# A nanobody against an acyl-CoA thioesterase

This site on an acyl-CoA thioesterase from Sphingobacteriales posed a problem of mixed chemistry. Aromatic rings, charged side chains and exposed backbone groups lay together across strands, loops and helices, and a binder covering them had to make up for the water it displaced.

Target sequence: MNLKNFNFKTLIPIRFCDMDAFGHVNNALYLTYFEIARSSYWKEVVRWDWSKLSVVIGKAEVNYLVPLKYGDVLYAYVRTSRTGKSSFDLEYVLAVAKKDSEEIVATGKTVCIAYDHSIGKSVPIPDYQLAKMKDFEMLVT

Starting nanobody: QVQLVESGGGLVQPGRSLRLSCAASGYGGIINLMAWYRQAPGKQRELVASIYINGNTNYADSVKGRFTISRDNGKNTVYLQMNSLKPEDTAVYYCNVNYLDYWGQGTQVTVSS

The predicted pose of the binder on its target:
């Protein structure tokens, strides 16, 4: 996984309560870190209008590479890697800051589905949000 | 409150160079995208160049090969090196961050004999 392929970076706050009994971040919390990152991505890049439409997660994948500890300075990288009619894939990289570099500690993917709770159904990605994702990710094809 | 301060504009002869800079302050997060736009009188504002936090860049066709965008992430500052300037580059130049609908005063670039 190459960080140069990710145009969006955000800081993830690791909390003391995230630790398990062995002093490492509980594996389930990585999904929460993805959610924090994608919420920032949606706000800044996609400009999703939560008053009209939501997104539901159909699938989540996590690859755990290096344990996280309290005190790690954690960044999340997010990109839209695929768009379909109603679904789109987000890819994530979690990296810990080191003195002169960043160490990749986890990767992940979520299948996101545009959804209308008022009718209980998936819906097409709105053209505006689709255009924002494609433009930011430079998906010219 | 976000503040964007553009500088480095001026009046120059065709074929000369200018270097624009823009400092961003008051943004409470990572600035993932910095960009230069320009607006000539009677025209719509257009994207000139953009640069992502990872260093990836994009350029309008009209400036490719002549203009170079760069950024200093430590200072939240974006630069535009403008070489081989043409009269059609005359415009007010604005910087922008993260697609915000917020604009500074801009800096005037005039290319004229």
């Amino acid at each position: 996984m190459n960080l140069k392929n990710f145009n969006f970076k955000t800081l993830i706050p690791i909390r003391f309560c995230d630790m398990d009994a062995f002093g490492h971040v509980n594996n389930a919390l990585y999904l929460t870190y993805f959610e924090i990152a994608r919420s920032s991505y949606w706000k800044e890049v996609v400009r999703w209008d939560w008053s009209k439409l939501s997104v539901v997660i159909g699938k989540a994948e996590v690859n755990y590479l290096v344990p996280l500890k309290y005190g790690d300075v954690l960044y999340a990288y997010v990109r839209t890697s695929r768009t379909g009619k109603s679904s789109f894939d987000l890819e994530y990289v979690l990296a810990v800051a080191k003195k002169d570099s960043e160490e990749i500690v986890a990767t992940g993917k979520t299948v996101c589905i545009a959804y209308d709770h008022s009718i209980g159904k998936s819906v097409p990605i709105p053209d505006y949000q689709l255009a924002k994702m494609k433009d930011f990710e430079m998906l010219v094809t | 409150q976000v503040q964007l301060v553009e500088s480095g504009g001026g009046l120059v002869q065709p074929g000369r160079s200018l270097r624009l800079s823009c400092a961003a302050s008051g943004y409470g997060g990572i600035i993932n995208l910095m960009a230069w736009y320009r607006q000539a009188p009677g025209k719509q504002r257009e994207l000139v160049a953009s640069i992502y936090i990872n260093g990836n860049t994009n350029y309008a066709d009209s400036v490719k090969g002549r203009f170079t965008i760069s950024r200093d992430n430590g200072k939240n500052t974006v630069y535009l090196q403008m070489n081989s300037l043409k009269p059609e580059d005359t415009a007010v130049y604005y910087c922008n961050v993260n697609y915000l609908d917020y604009w500074g005063q801009g800096t005037q670039v005039t290319v004229s004999s």

All structures and changes in binding described here were computed predictions, not laboratory measurements. Residues are numbered sequentially along each chain, without an antibody scheme. Each step made replacements in the running best nanobody, and these were carried forward only if predicted binding improved.

## CDR1 and CDR2 at the target's N-terminal segment

Step 1 combined L33->F in CDR1 with N54->R in CDR2, and predicted affinity fell sharply. L33 had made no steady contact, whereas N54 had hydrogen-bonded to target N7 and the backbone of target K4 and F6. The variant could not be placed reliably. Disruption of those bonds was a plausible cause, although the two replacements were not separated.

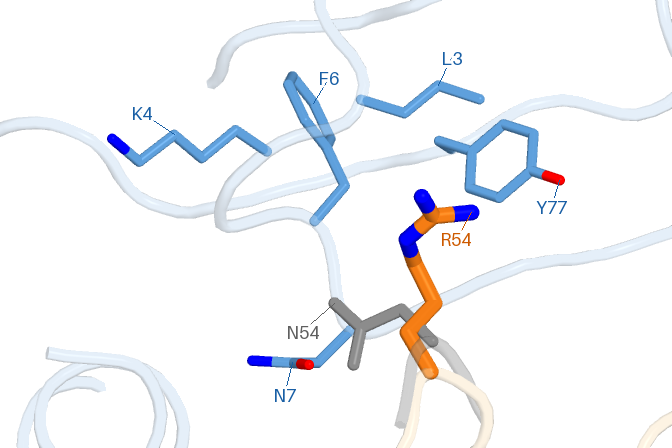
N54->R near target L3, K4, F6, N7 and Y77, with the old side chain gray, the new one orange and target residues blue. These views use one predicted model apiece and draw its polar contacts as dashes; some don't hold up in repeat predictions, and the text doesn't count them.

In step 2, I30->R in CDR1 was predicted to diminish binding greatly. The isoleucine had rested against target strand residues K9, T10 and Y75, and with arginine no dependable binding arrangement emerged. A long, positive side chain probably suited this packing role poorly, especially beside a lysine.

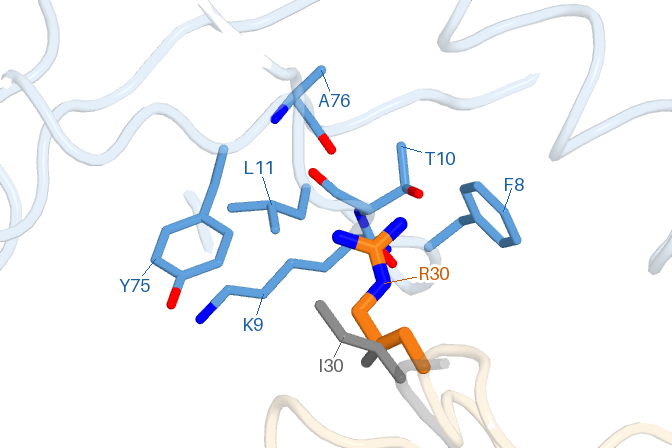
I30->R, laid onto the earlier design's pose, near target K9, T10 and Y75.

Step 3, I30->L, left predicted affinity essentially unchanged. Leucine still lay against target K9, T10 and Y75, although binder N32 lost its packing with target K9. The patch apparently accepted either branching pattern in a hydrocarbon of this size.

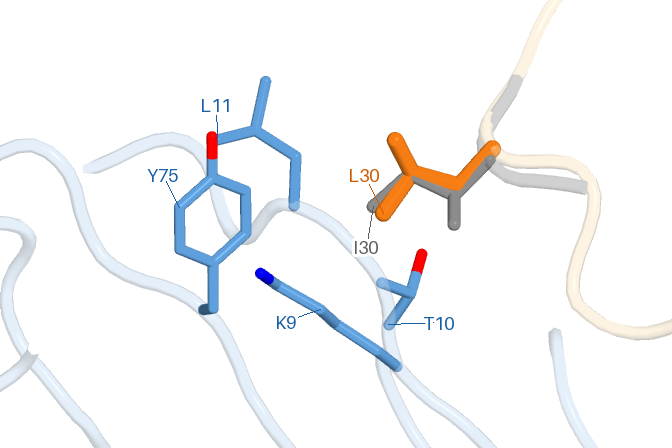
I30->L beside target K9, T10, L11 and Y75.

## The aromatic contacts and their surroundings

Step 4 paired Y52->F in CDR2 with Y99->F in CDR3, a combination expected to hurt binding. F99 preserved the contact with target F136 and the hydrogen bond from its own backbone to target R47. F52 still touched target N7, F136 and M138 but, lacking a hydroxyl, lost the hydrogen bond to the F136 backbone. That loss was the likeliest explanation, though neither replacement was tested alone.

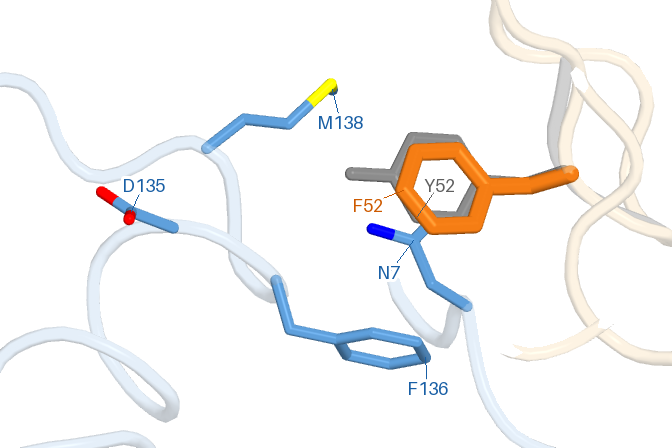
Y52->F among target N7, D135, F136 and M138.

With I30->M and Y52->W in step 5, predicted affinity dropped steeply. The original residues had covered the patches around target Y75 and F136, respectively, and the variant found no convincing fit. Tryptophan is bulkier than tyrosine and lacks its hydroxyl, while methionine is more flexible than isoleucine, so either could have contributed.

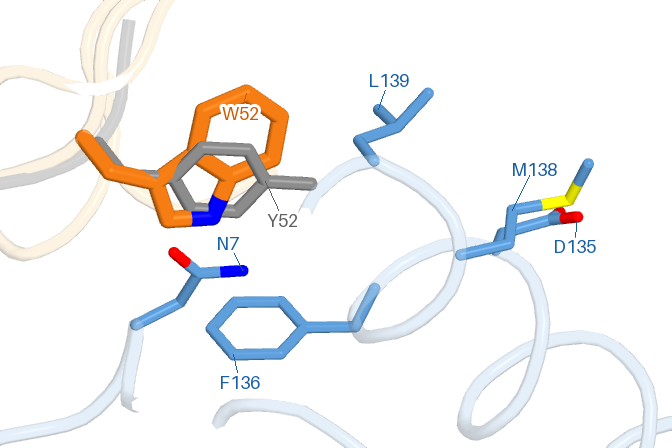
Y52->W near target N7, F136, M138 and L139.

Step 6 introduced L100->T in CDR3 and made no appreciable difference to predicted binding. Both side chains only grazed target R47, suggesting that leucine's hydrophobic bulk had added little there.

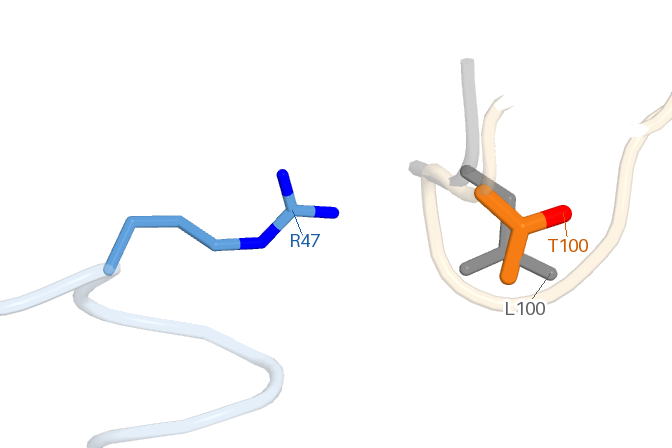
L100->T beside target R47.

## CDR1 and CDR2 along the target backbone

In step 7, N32->Y in CDR1 and N56->T in CDR2 were together expected to hurt binding severely. N32 had touched target F8 and hydrogen-bonded to the target K9 backbone, while N56 had bonded to target N7 and the K4 backbone. The new complex was too uncertain to interpret. A large ring and a short, branched alcohol may both have been poor substitutes for these amides.

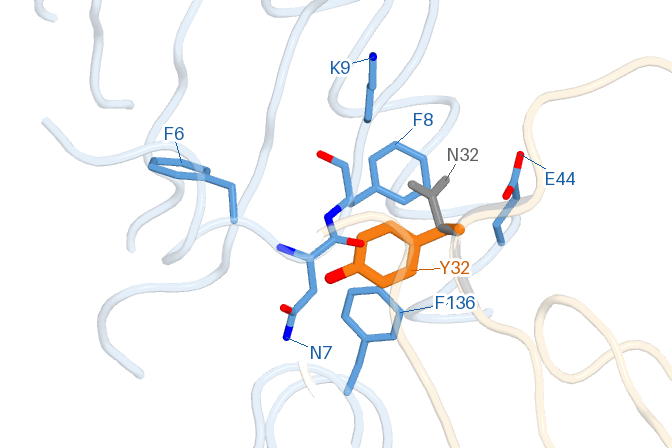
N32->Y, laid onto the earlier design's pose, near target F8, K9, E44 and F136.

Step 8 made the CDR1 replacements G28->D and G29->F, and predicted affinity fell. Neither position engaged the target steadily before or after, so contacts did not explain the result. Glycine permits unusual backbone angles, which this loop may have needed.

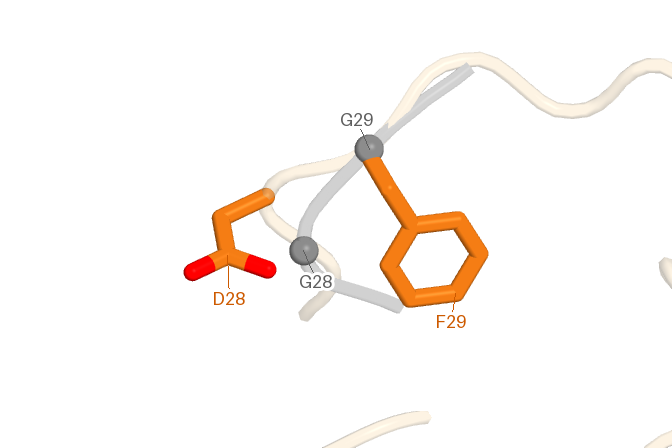
G28->D and G29->F, with no target residue close enough to be drawn.

Step 9, N54->G, was predicted to diminish binding substantially. Glycine retained none of the asparagine's hydrogen bonds to target K4, F6 and N7 and made no stable contact of its own. As a single replacement, it pointed to the amide as an important anchor.

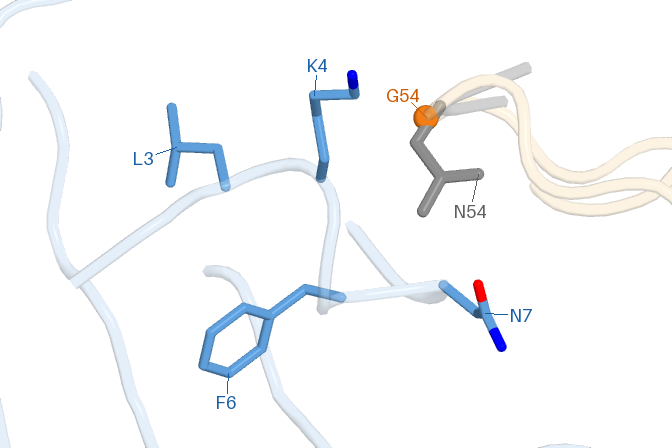
N54->G near target L3, K4, F6 and N7.

## CDR3 and the charged patch

Step 10 combined N98->H with L100->E in CDR3, and predicted affinity rose. N98 had hydrogen-bonded to target E44, whereas histidine packed against it. E100 had no persistent target contact, but neighboring binder D101 gained a salt bridge to target R47. Meanwhile, binder Y99 lost its backbone bond to R47, and binder N32 its packing with target K9. The new ion pair may have outweighed those losses, though neither replacement could be credited alone. Both were carried forward in the new running best.

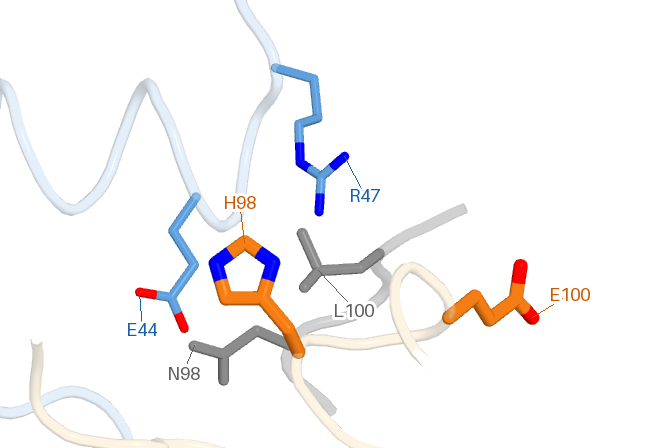
N98->H and L100->E beside target E44 and R47.

## The target's N-terminal loop and adjoining strands

In step 11, N54->F brought a large fall in predicted affinity. The ring lay against target L3, K4 and Y77, but the asparagine's hydrogen bonds disappeared, as did the bond from binder N56 to the target K4 backbone. Nonpolar contact seemingly could not repay the loss of this polar network.

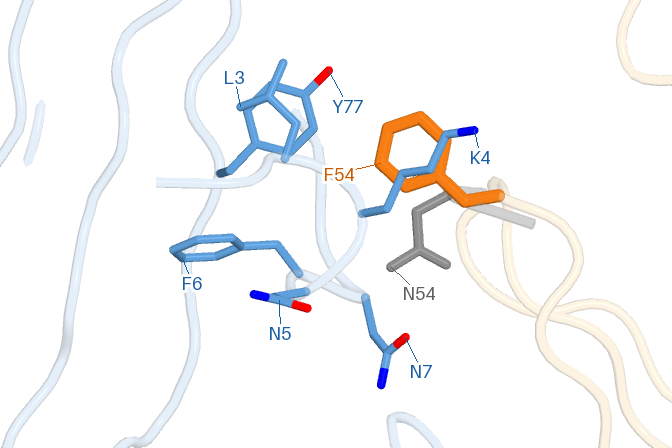
N54->F among target L3, K4, F6, N7 and Y77.

Step 12, I30->T, was expected to hurt binding. Threonine kept the contact with target K9 but no longer reached T10 or Y75. Given the results with leucine and arginine, this position appeared to prefer a medium-sized hydrophobic side chain.

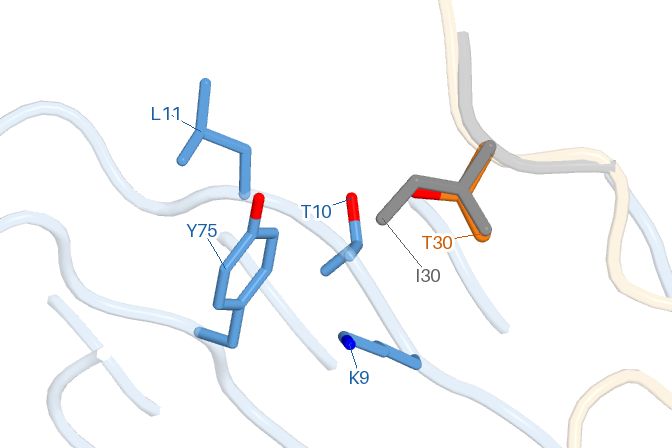
I30->T beside target K9, T10 and Y75.

Predicted binding held roughly level in step 13 with N56->R. Arginine maintained the hydrogen bonds to target N7 and the K4 backbone, and added packing and a hydrogen bond with target N5. The cost of ordering a long side chain may have offset those gains, and the replacement was not kept.

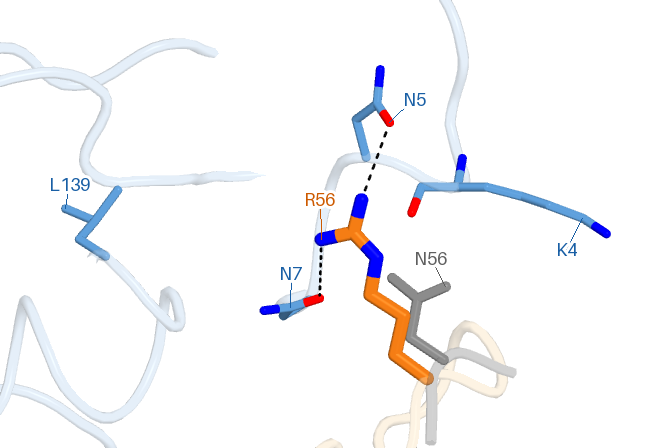
N56->R near target K4, N5 and N7.

Step 14 joined N32->S to N56->R, and predicted affinity fell markedly. Serine retained the contacts with target F8 and the K9 backbone. R56 still bonded to target N7 and now touched M138, but lacked the K4 backbone bond, while binder Y27 gained a hydrogen bond to target E44. Since N56->R alone had been neutral, serine was implicated, either by itself or in combination, although its own contacts did not show why.

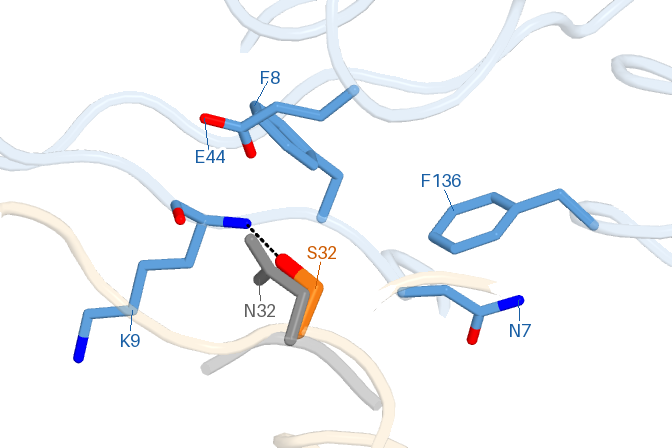
N32->S near target N7, F8, K9 and E44.

## Around target E44, R47 and K9

Step 15, H98->R in CDR3, was predicted to boost binding. Arginine continued to lie against target E44, and its backbone formed a hydrogen bond to target R47. Binder Y99 also gained a hydrogen bond to target D135. These additions apparently outweighed any repulsion from the nearby positive charges of target K43 and R47, and the variant became the running best.

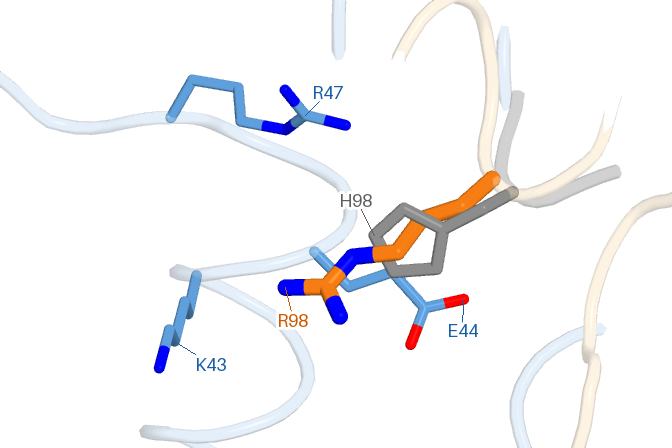
H98->R among target K43, E44 and R47.

In step 16, Y27->M in CDR1 and I53->L in CDR2 left predicted affinity about where it was. Y27 had only brushed target E44, methionine made no lasting contact, and leucine met target K9 as isoleucine had. Binder R98 gained a salt bridge to E44 and lost its close approach to the charge of R47, but binder N56 lost its bond to the target K4 backbone. These shifts may have cancelled out, and neither replacement was kept.

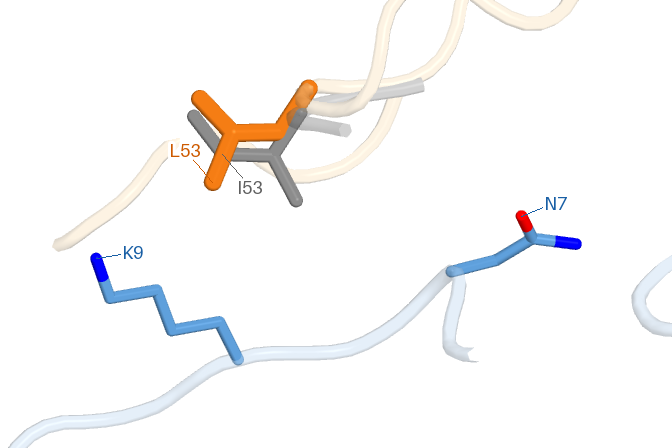
I53->L beside target N7 and K9.

## Polar contacts across the loops

Step 17, N54->D, was expected to hurt binding badly. The asparagine had bonded to target K4, F6 and N7, and with aspartate the nanobody had no trustworthy placement. Aspartate has nearly the same shape, but it is charged and its side chain cannot donate hydrogen bonds to backbone carbonyls. Together with the glycine, phenylalanine and arginine variants, this suggested a need for a compact, neutral donor.

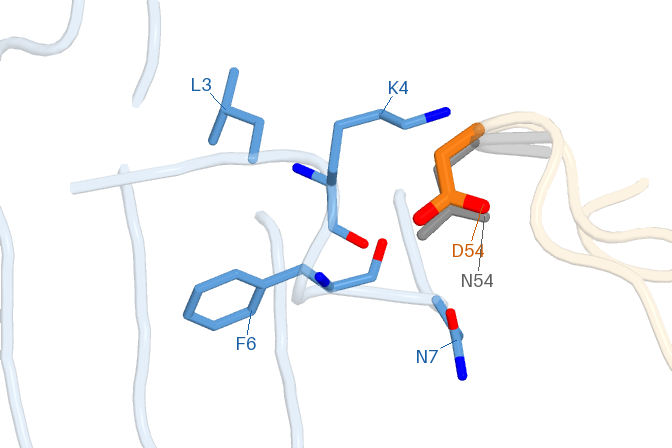
N54->D, laid onto the earlier design's pose, near target K4, F6 and N7.

Step 18 paired N32->Y in CDR1 with D101->H in CDR3, and predicted affinity plunged. The replacements removed both the amide beside target F8 and K9 and the carboxylate paired with target R47, and no reliable complex was predicted. Both variants containing Y32 fared poorly, but each carried another replacement, so tyrosine's share remained uncertain.

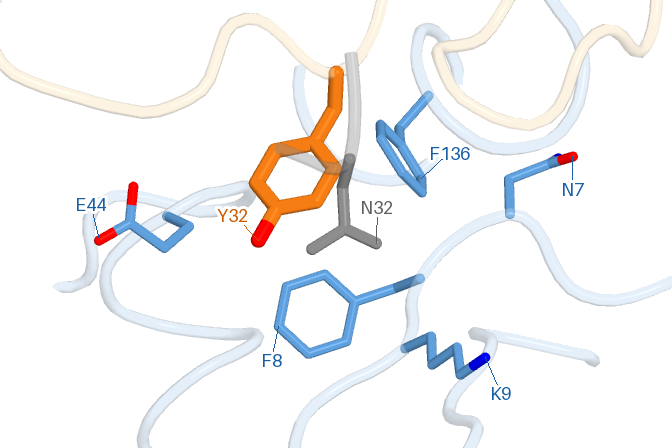
N32->Y near target F8, K9, E44 and F136.

## What this target wants from a binder

The best design overall came from step 15. It differed from the start by N98->R and L100->E, and its predicted binding was far stronger, with a confidently modelled interface.

Final nanobody: QVQLVESGGGLVQPGRSLRLSCAASGYGGIINLMAWYRQAPGKQRELVASIYINGNTNYADSVKGRFTISRDNGKNTVYLQMNSLKPEDTAVYYCNVRYEDYWGQGTQVTVSS

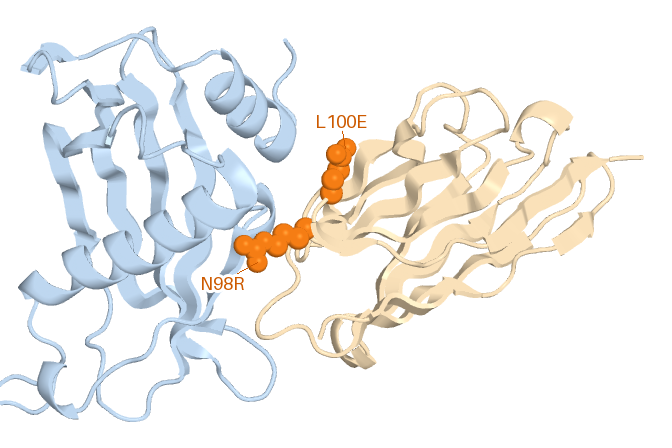
The final complex, with the target pale blue, the binder pale orange and side chains that differ from the start as orange spheres.

The predictions favored compact amides facing the target backbone: N54 at target K4, F6 and N7 and, less certainly, N32 at F8 and K9. Binder position 56 accepted asparagine or arginine while N32 was present. For packing, they favored isoleucine or leucine at position 30 against target K9, T10 and Y75, and tyrosines at 52 and 99 around target F136, where they also formed hydrogen bonds. At the charged patch, the preferred arrangement placed R98 against target E44 and paired D101 with target R47, while E100 made no steady contact.

The predictions argued against removing, enlarging or charging the side chain at 54, and against polar or charged residues at 30. On the weaker evidence of paired replacements, they also discouraged replacing N32, Y52, D101 or the glycines at 28 and 29.